The target was a DUF3244 domain-containing protein from Bacteroidaceae.

Target sequence: MKKIFLLFMGLVLFSDYAFADKNIELKTNESPVSVSQNQIPINATQSSTAIDILFLKGAVYKVIVTGAEGIVYQNEITVKTFDTVIIDISQYKSGNYNIYFYDKEGNEITGDFVL

Starting binder sequence: HEEEAEEEAAAFEALLSGPDGEYILRIIMRISFDAIMFFRSSYSPEQLEELRRIREAEDAEGLEQFLMRNPNPKVFGVIRRKLRALLKALLQ

This is the structural model for those sequences.
């Protein structure tokens, strides 16, 4: 039988659309280098208009983005495994930013990006 | 590279055909709905009403057709990035 989404996934994965997409390297407060057993349970990427977040494990996170003038985004989010969140950065000024994820157990996951 | 995309597509085909296929399909649908809704200002009220019906019916074929008929590079970019992250996690 025909598999649902296979045509679309082929189109999207083979697409050569030029987005200025950048991976946001995330690290823990314990070590800047993660190994496979302690992989960070969050994937984040930047485009010109958004931060795309995929959560690989269910949790409650406080999510904070800071820029030159201080906090520009703050939210507490309950997520399930493979939940997605998108942060709109289209109105942010050019500059350096940090993103922080705090779970309920005191773990801190951090990254930075430039606009 | 074309070879990496071919391998990724084949991997998703295998996963969707396996015992967790419906679970993975629902995640892909959720990723897609979230991407469209984030860029909702790029869609007409009629398109958004169609999407609402697709979501309520959990209509995977309808969602695929919606995406193919209404191409949006920003939406496609989000979906592509999230699919790659999902695949990496599932193959661990």
């Amino acid at each position: 039988m025909k598999k649902i989404f296979l045509l679309f996934m082929g189109l999207v994965l083979f697409s050569d659309y030029a987005f200025a997409d950048k991976n946001i390297e995330l690290k823990t407060n314990e070590s800047p280098v993660s190994v496979s057993q302690n992989q960070i349970p969050i994937n984040a990427t930047q485009s010109s208009t958004a931060i795309d977040i995929l959560f690989l494990k269910g949790a409650v996170y406080k999510v904070i983005v800071t820029g030159a003038e201080g906090i520009v985004y703050q939210n507490e989010i309950t997520v399930k495994t493979f939940d997605t969140v998108i942060i709109d950065i289209s109105q942010y000024k050019s500059g350096n930013y940090n993103i922080y994820f705090y779970d309920k157990e005191g773990n801190e996951i951090t990254g930075d990006f430039v606009l | 590279h074309e070879e990496e995309a071919e391998e990724e597509a084949a991997a998703f085909e295998a996963l969707l055909s396996g015992p967790d296929g419906e679970y993975i399909l629902r995640i892909i649908m959720r990723i897609s709905f979230d991407a469209i809704m984030f860029f909702r200002s790029s869609y007409s009220p009629e398109q958004l009403e169609e999407l609402r019906r697709i979501r309520e019916a959990e209509d995977a074929e309808g969602l695929e057709q919606f995406l193919m008929r209404n191409p949006n590079p920003k939406v496609f970019g989000v979906i592509r990035r999230k699919l790659r992250a999902l695949l990496k996690a599932l193959l661990q």

All structures, and all gains, losses and ties described here, were computed rather than measured.

The first trial, Glu61Asp/Glu64Ser/Ala85Pro in the binder, strengthened the predicted interaction. In helix 4, Asp61 retained contact with target Ile4, while Ser64 gave up the glutamate's backbone hydrogen bonds but packed against Ile4, Phe5 and Phe8 of the target's hydrophobic helix. In helix 5, Pro85 kept the alanine's contact with target Asn43 and also reached Leu54. Closer nonpolar packing may have helped, though no substitution could be credited individually. This variant became the parent sequence, the best design so far and the basis for comparison.

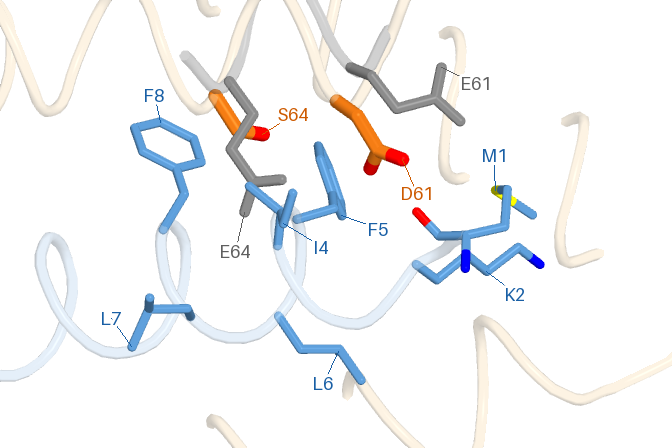
Glu64Ser and Glu61Asp near target Ile4, Phe5 and Phe8, with old side chains in gray, new ones in orange and target residues in blue. Dashes in these pictures mark polar contacts in a single prediction; some don't hold up in repeat predictions, and the text doesn't count them.

The predicted affinity of Leu16Phe/Arg81Glu/Ala89Val came out far behind that of the parent sequence, with no reliable binding arrangement. Leu16 and Ala89 had touched target Phe5 and Phe82, respectively, and Arg81 had formed salt bridges to target Asp21 and Asp52. A glutamate facing these carboxylates was a plausible source of repulsion, although the two bulkier side chains may also have contributed.

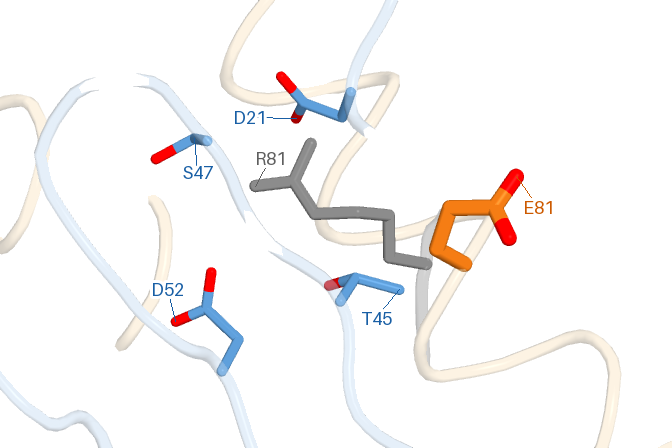
Arg81Glu beside target Asp21, Thr45, Ser47 and Asp52.

Met68Gln was computed to be unfavorable. The methionine, in helix 4, had rested against target Leu7, Phe8 and Leu11, whereas glutamine only grazed Ile4 and Phe8. Binder Phe76 also lost contact with target Val12. Since the two side chains are similar in length, a polar amide probably suited this oily surface less well than a thioether.

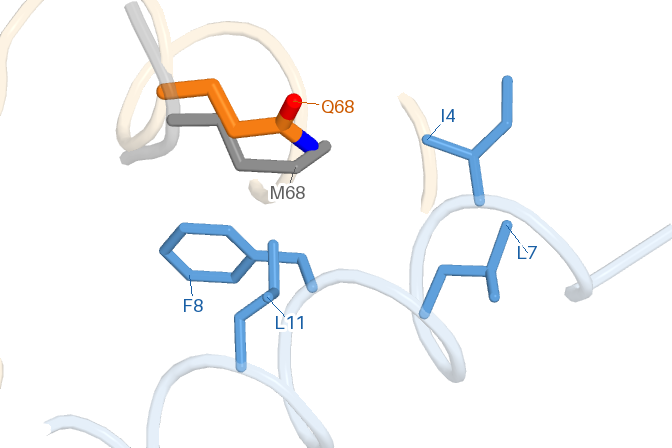
Gln68 in place of methionine, with target Ile4, Leu7, Phe8 and Leu11.

Glu13Lys/Phe38Met/Arg80Ala greatly weakened the predicted interaction, leaving the binder's placement uncertain. Glu13 had packed against target Leu6, and Phe38 had covered the target strand at Ile86, Ile87 and Asp88. Arg80 had combined contact with target Val12 and a salt bridge to Asp21. The effects of reversing a charge, removing a ring and deleting an ion pair could not be separated.

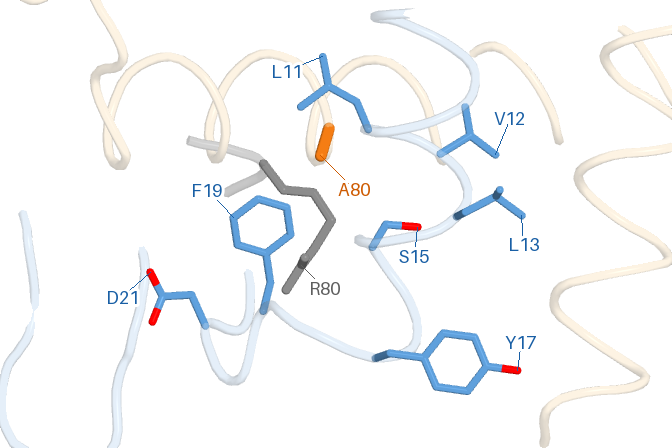
Arg80Ala near target Val12, Leu13 and Asp21.

Set against the parent sequence, Tyr23Lys/Ser64Asn/Pro85Glu fell far behind in predicted affinity. No dependable complex emerged. Tyr23 had lain against target Phe82, Ser64 against the hydrophobic helix, and Pro85 against Asn43 and Leu54. Placing charges beside Phe82 and Leu54 may have been costly, because charged groups shed their water reluctantly.

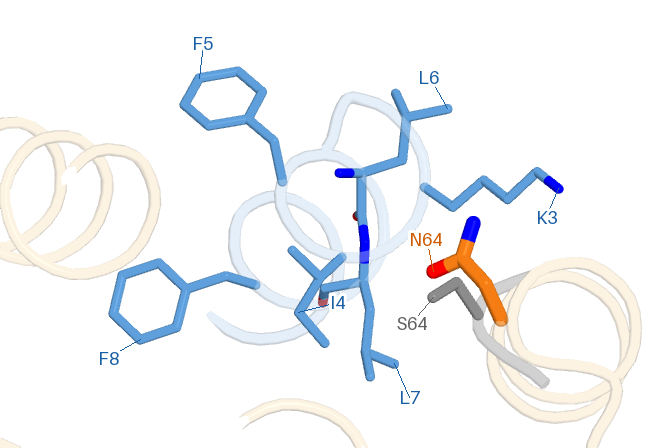
Ser64Asn alongside target Ile4, Phe5 and Phe8.

For Ala5Leu/Leu25Trp/Leu86Tyr, the prediction was strongly unfavorable, and the binding geometry was unresolved. Ala5 had contacted target Leu13 and Phe14, Leu25 target Phe5, and Leu86 target Phe82. Every replacement enlarged a side chain that already touched the target, which suggested crowding.

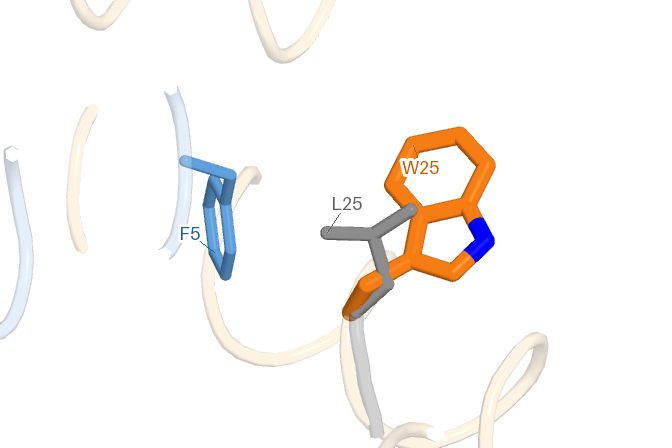
Leu25Trp beside target Phe5, with the variant superimposed on the parent's pose.

Glu6Leu/Tyr23Gln/Ala60Phe sharply weakened the modelled interaction and yielded no trustworthy complex. Glu6 had packed against target Phe14, and Ala60 had just brushed target Phe5, perhaps with too little room for a ring. Tyr23 again gave way to a polar, nonaromatic residue opposite target Phe82, but in neither trial was it changed alone.

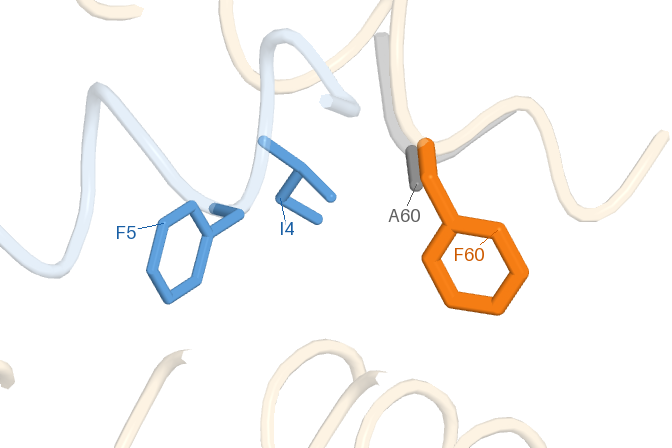
Ala60Phe next to target Ile4 and Phe5.

The expected affinity of Arg30Tyr/Asp34Gly/Arg81Glu was far below the parent's, again without a well-defined complex. In helix 2, the substitutions removed the groups through which Arg30 paired with target Asp83 and Asp34 hydrogen-bonded to target Thr84. Glycine also tends to destabilize helices. The recurrence of Glu81 was consistent with repulsion by target Asp21 and Asp52, without proving it.

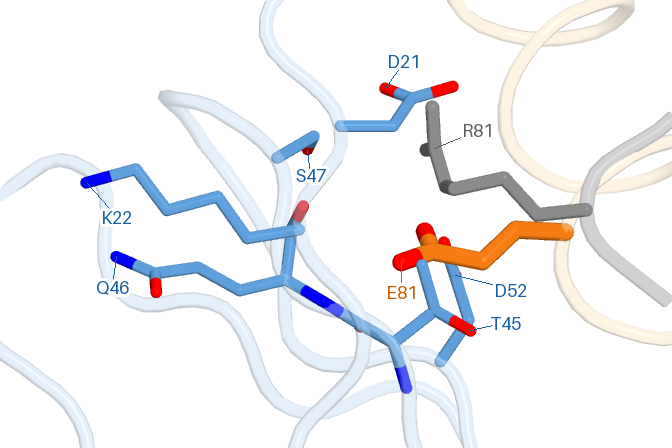
Arg81Glu near target Asp21, Thr45, Ser47 and Asp52, with the variant overlaid on the parent's pose.

Glu2Gln/Glu8Lys/Leu90Met proved highly unfavorable in the prediction, which could not place the binder with confidence. Glu2 and Glu8, in helix 1, had made only glancing contact with target Phe14 and Leu13, while Leu90 had packed against target Phe82. These contacts did not explain so large a loss.

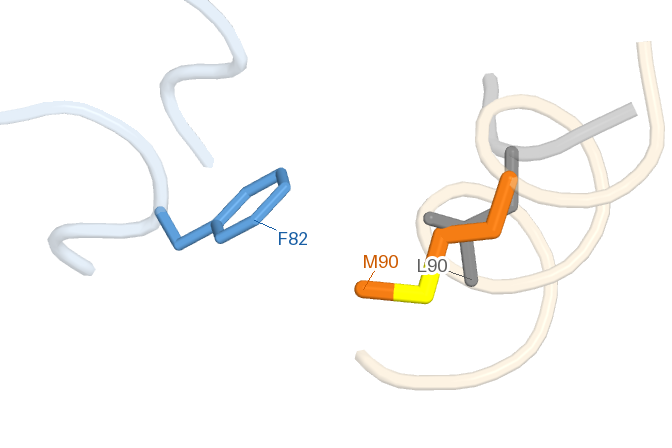
Leu90Met beside target Phe82.

Ser32Ala left the predicted interaction essentially unchanged. The serine, in helix 2, had only skimmed target Phe8, and alanine made no persistent contact, so the hydroxyl appeared dispensable. Binder Asp61 gained a hydrogen bond to the backbone of target Phe5 without evident benefit. The parent sequence was retained.

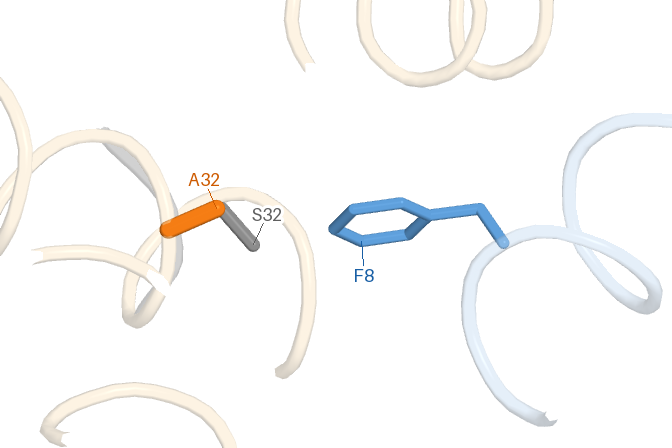
Ser32Ala near target Phe8.

In predicted affinity, Lys82Leu came out far ahead of the parent sequence. The lysine, in helix 5, had packed against target Asp52 and Thr84 and hydrogen-bonded to Thr84 and the Val85 backbone. Leucine surrendered those bonds but kept the packing and extended it to target Ile53 and Leu54. A branched hydrocarbon probably fitted this strand surface better and avoided the cost of partly burying a charge. The substitution was carried forward.

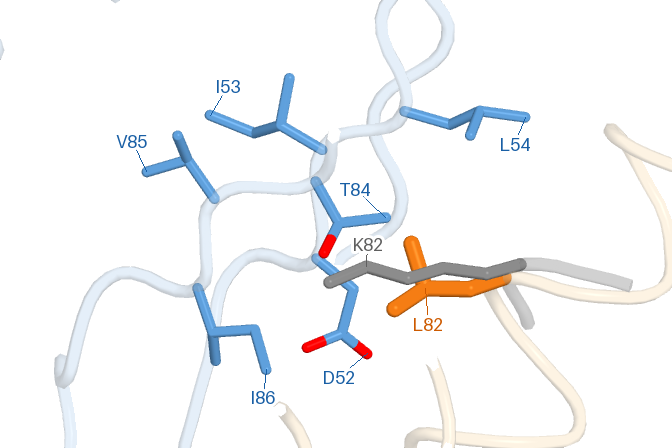
Lys82Leu against target Asp52, Ile53, Leu54 and Thr84.

Ala9Ile/Lys74Ala was favorable by computation. In helix 1, isoleucine preserved the contact with target Phe14 and reached Gly10, whose lack of a side chain leaves room for a larger neighbor. Binder Ala5 also regained contact with target Leu13 and Phe14. Neither residue at position 74 engaged the target consistently, making Ile9 the likelier contributor, though it was not tested alone. Both substitutions entered the parent sequence.

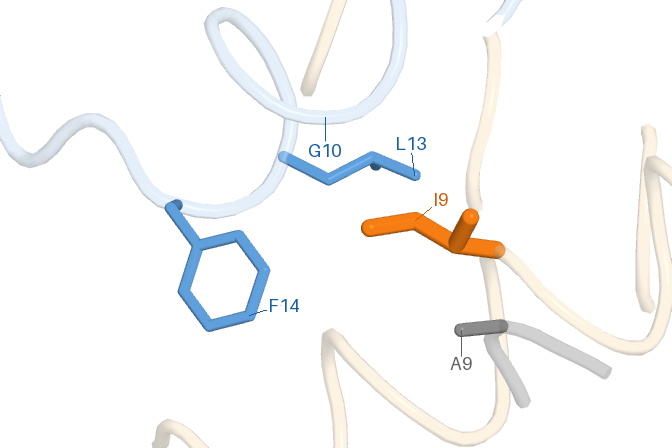
Ala9Ile with target Gly10, Leu13 and Phe14.

Glu13Ile/Leu25Met/Arg84Ala weakened the predicted interaction. Ile13 still met target Leu6, and Met25 touched target Lys2 as well as Phe5, but Ala84 could not reproduce the arginine's hydrogen bond to the backbone of target Leu13. Binder Glu2, Ala5 and Glu6 also lost contacts near target Leu13 and Phe14. Loosening at that end of the target helix may have outweighed new packing by binder Phe12 and Leu16.

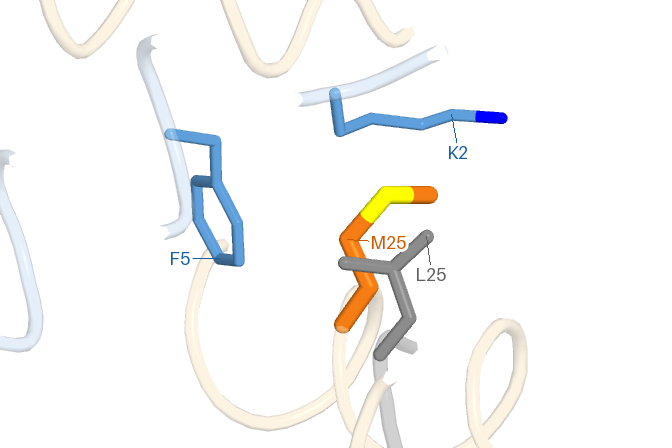
Leu25Met near target Lys2 and Phe5.

The Arg30Asn/Leu67Ala/Val78Ser variant surpassed the parent in computed affinity. Asn30 lost the salt bridge to target Asp83, Ala67 still touched target Phe8, and Ser78 made only faint contact with target Asp52 and Ile86, where valine had packed. Binder Leu63 moved into contact with target Phe8 as Met68 and Phe76 lost it. The smaller side chains may have eased the fit, but the contacts offered no clear explanation. All three were carried forward.

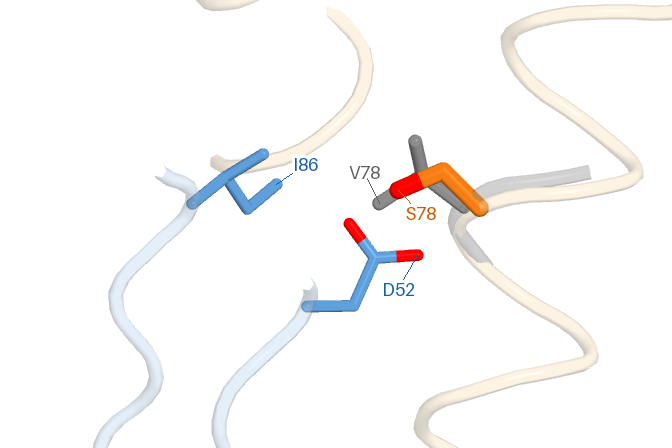
Val78Ser beside target Asp52 and Ile86.

Phe38His/Asp61Glu/Ser64Glu had no appreciable predicted effect. His38 kept contact with target Ile86 and Asp88 but lost Ala50 and Ile87. Glu61 exchanged a salt bridge to target Lys2 for packing against Ile4, and Glu64 hydrogen-bonded to the target backbone from Phe5 to Phe8. Gains and losses may have cancelled, and the variant was not adopted.

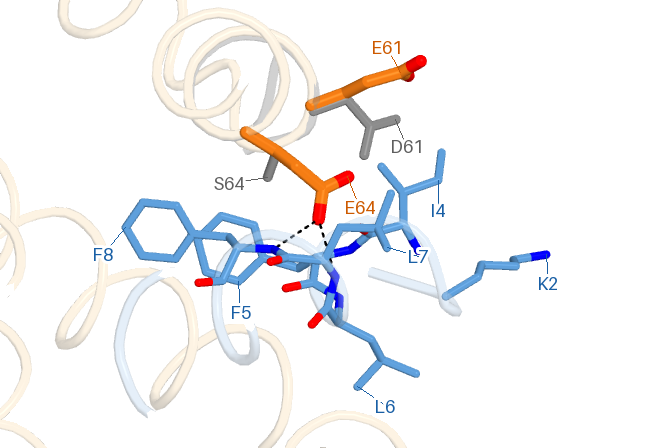
Ser64Glu and Asp61Glu along target Lys2 and Ile4 through Phe8.

Arg81His left the modelled interaction about as strong as before. Histidine replaced the salt bridges to target Asp21 and Asp52 with hydrogen bonds to the same residues, and still touched Thr45. A hydrogen-bond donor therefore seemed sufficient here, a role that the glutamate tried earlier could not readily fill. The parent sequence kept Arg81.

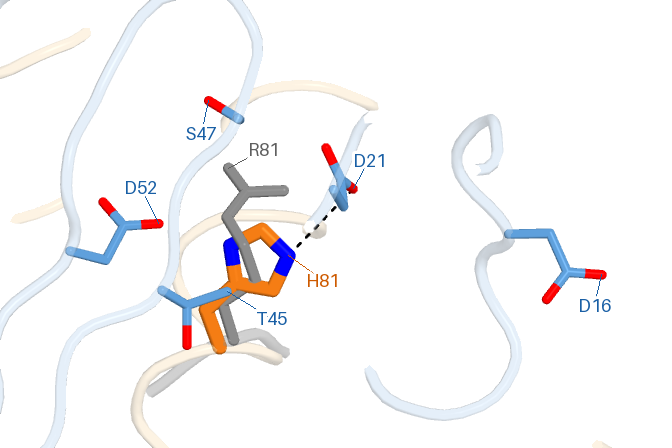
Arg81His among target Asp21, Thr45, Ser47 and Asp52.

The best design overall carried Ala9Ile/Arg30Asn/Glu61Asp/Glu64Ser/Leu67Ala/Lys74Ala/Val78Ser/Lys82Leu/Ala85Pro. It had a confidently modelled interface and was predicted to bind far better than the starting binder.

Final binder sequence: HEEEAEEEIAAFEALLSGPDGEYILRIIMNISFDAIMFFRSSYSPEQLEELRRIREAEDADGLSQFAMRNPNPAVFGSIRRLLRPLLKALLQ

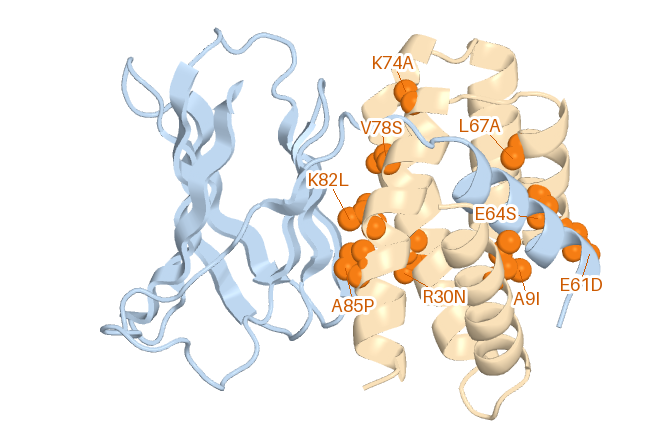
The final complex, with the target in pale blue, the binder in pale orange and side chains differing from the start as orange spheres.

The predictions favored nonpolar coverage of both the target's helix and its strands. The clearest preferences, each established by a single substitution, were leucine over lysine at binder position 82, facing target Ile53 and Leu54, and methionine over glutamine at position 68, near target Leu11. With less direct support, they favored binder Ile9 against target Gly10 and Phe14, Pro85 against target Leu54, a ring at position 38 over target Ile86, and retention of Tyr23, Leu86 and Leu90 around target Phe82.

Among polar contacts, the predictions favored a donor, arginine or histidine, at binder position 81 opposite target Asp21 and Asp52. Binder Arg80 and Asp34 remained paired with target Asp21 and Thr84, whereas the salt bridge from position 30 was dispensable, and position 64 accommodated serine or glutamate. Combinations that put an acid at position 81, removed the ring at 23, or added large aromatics at the contacts made by 25, 60 and 86 were strongly disfavored, although none of those substitutions was tested alone.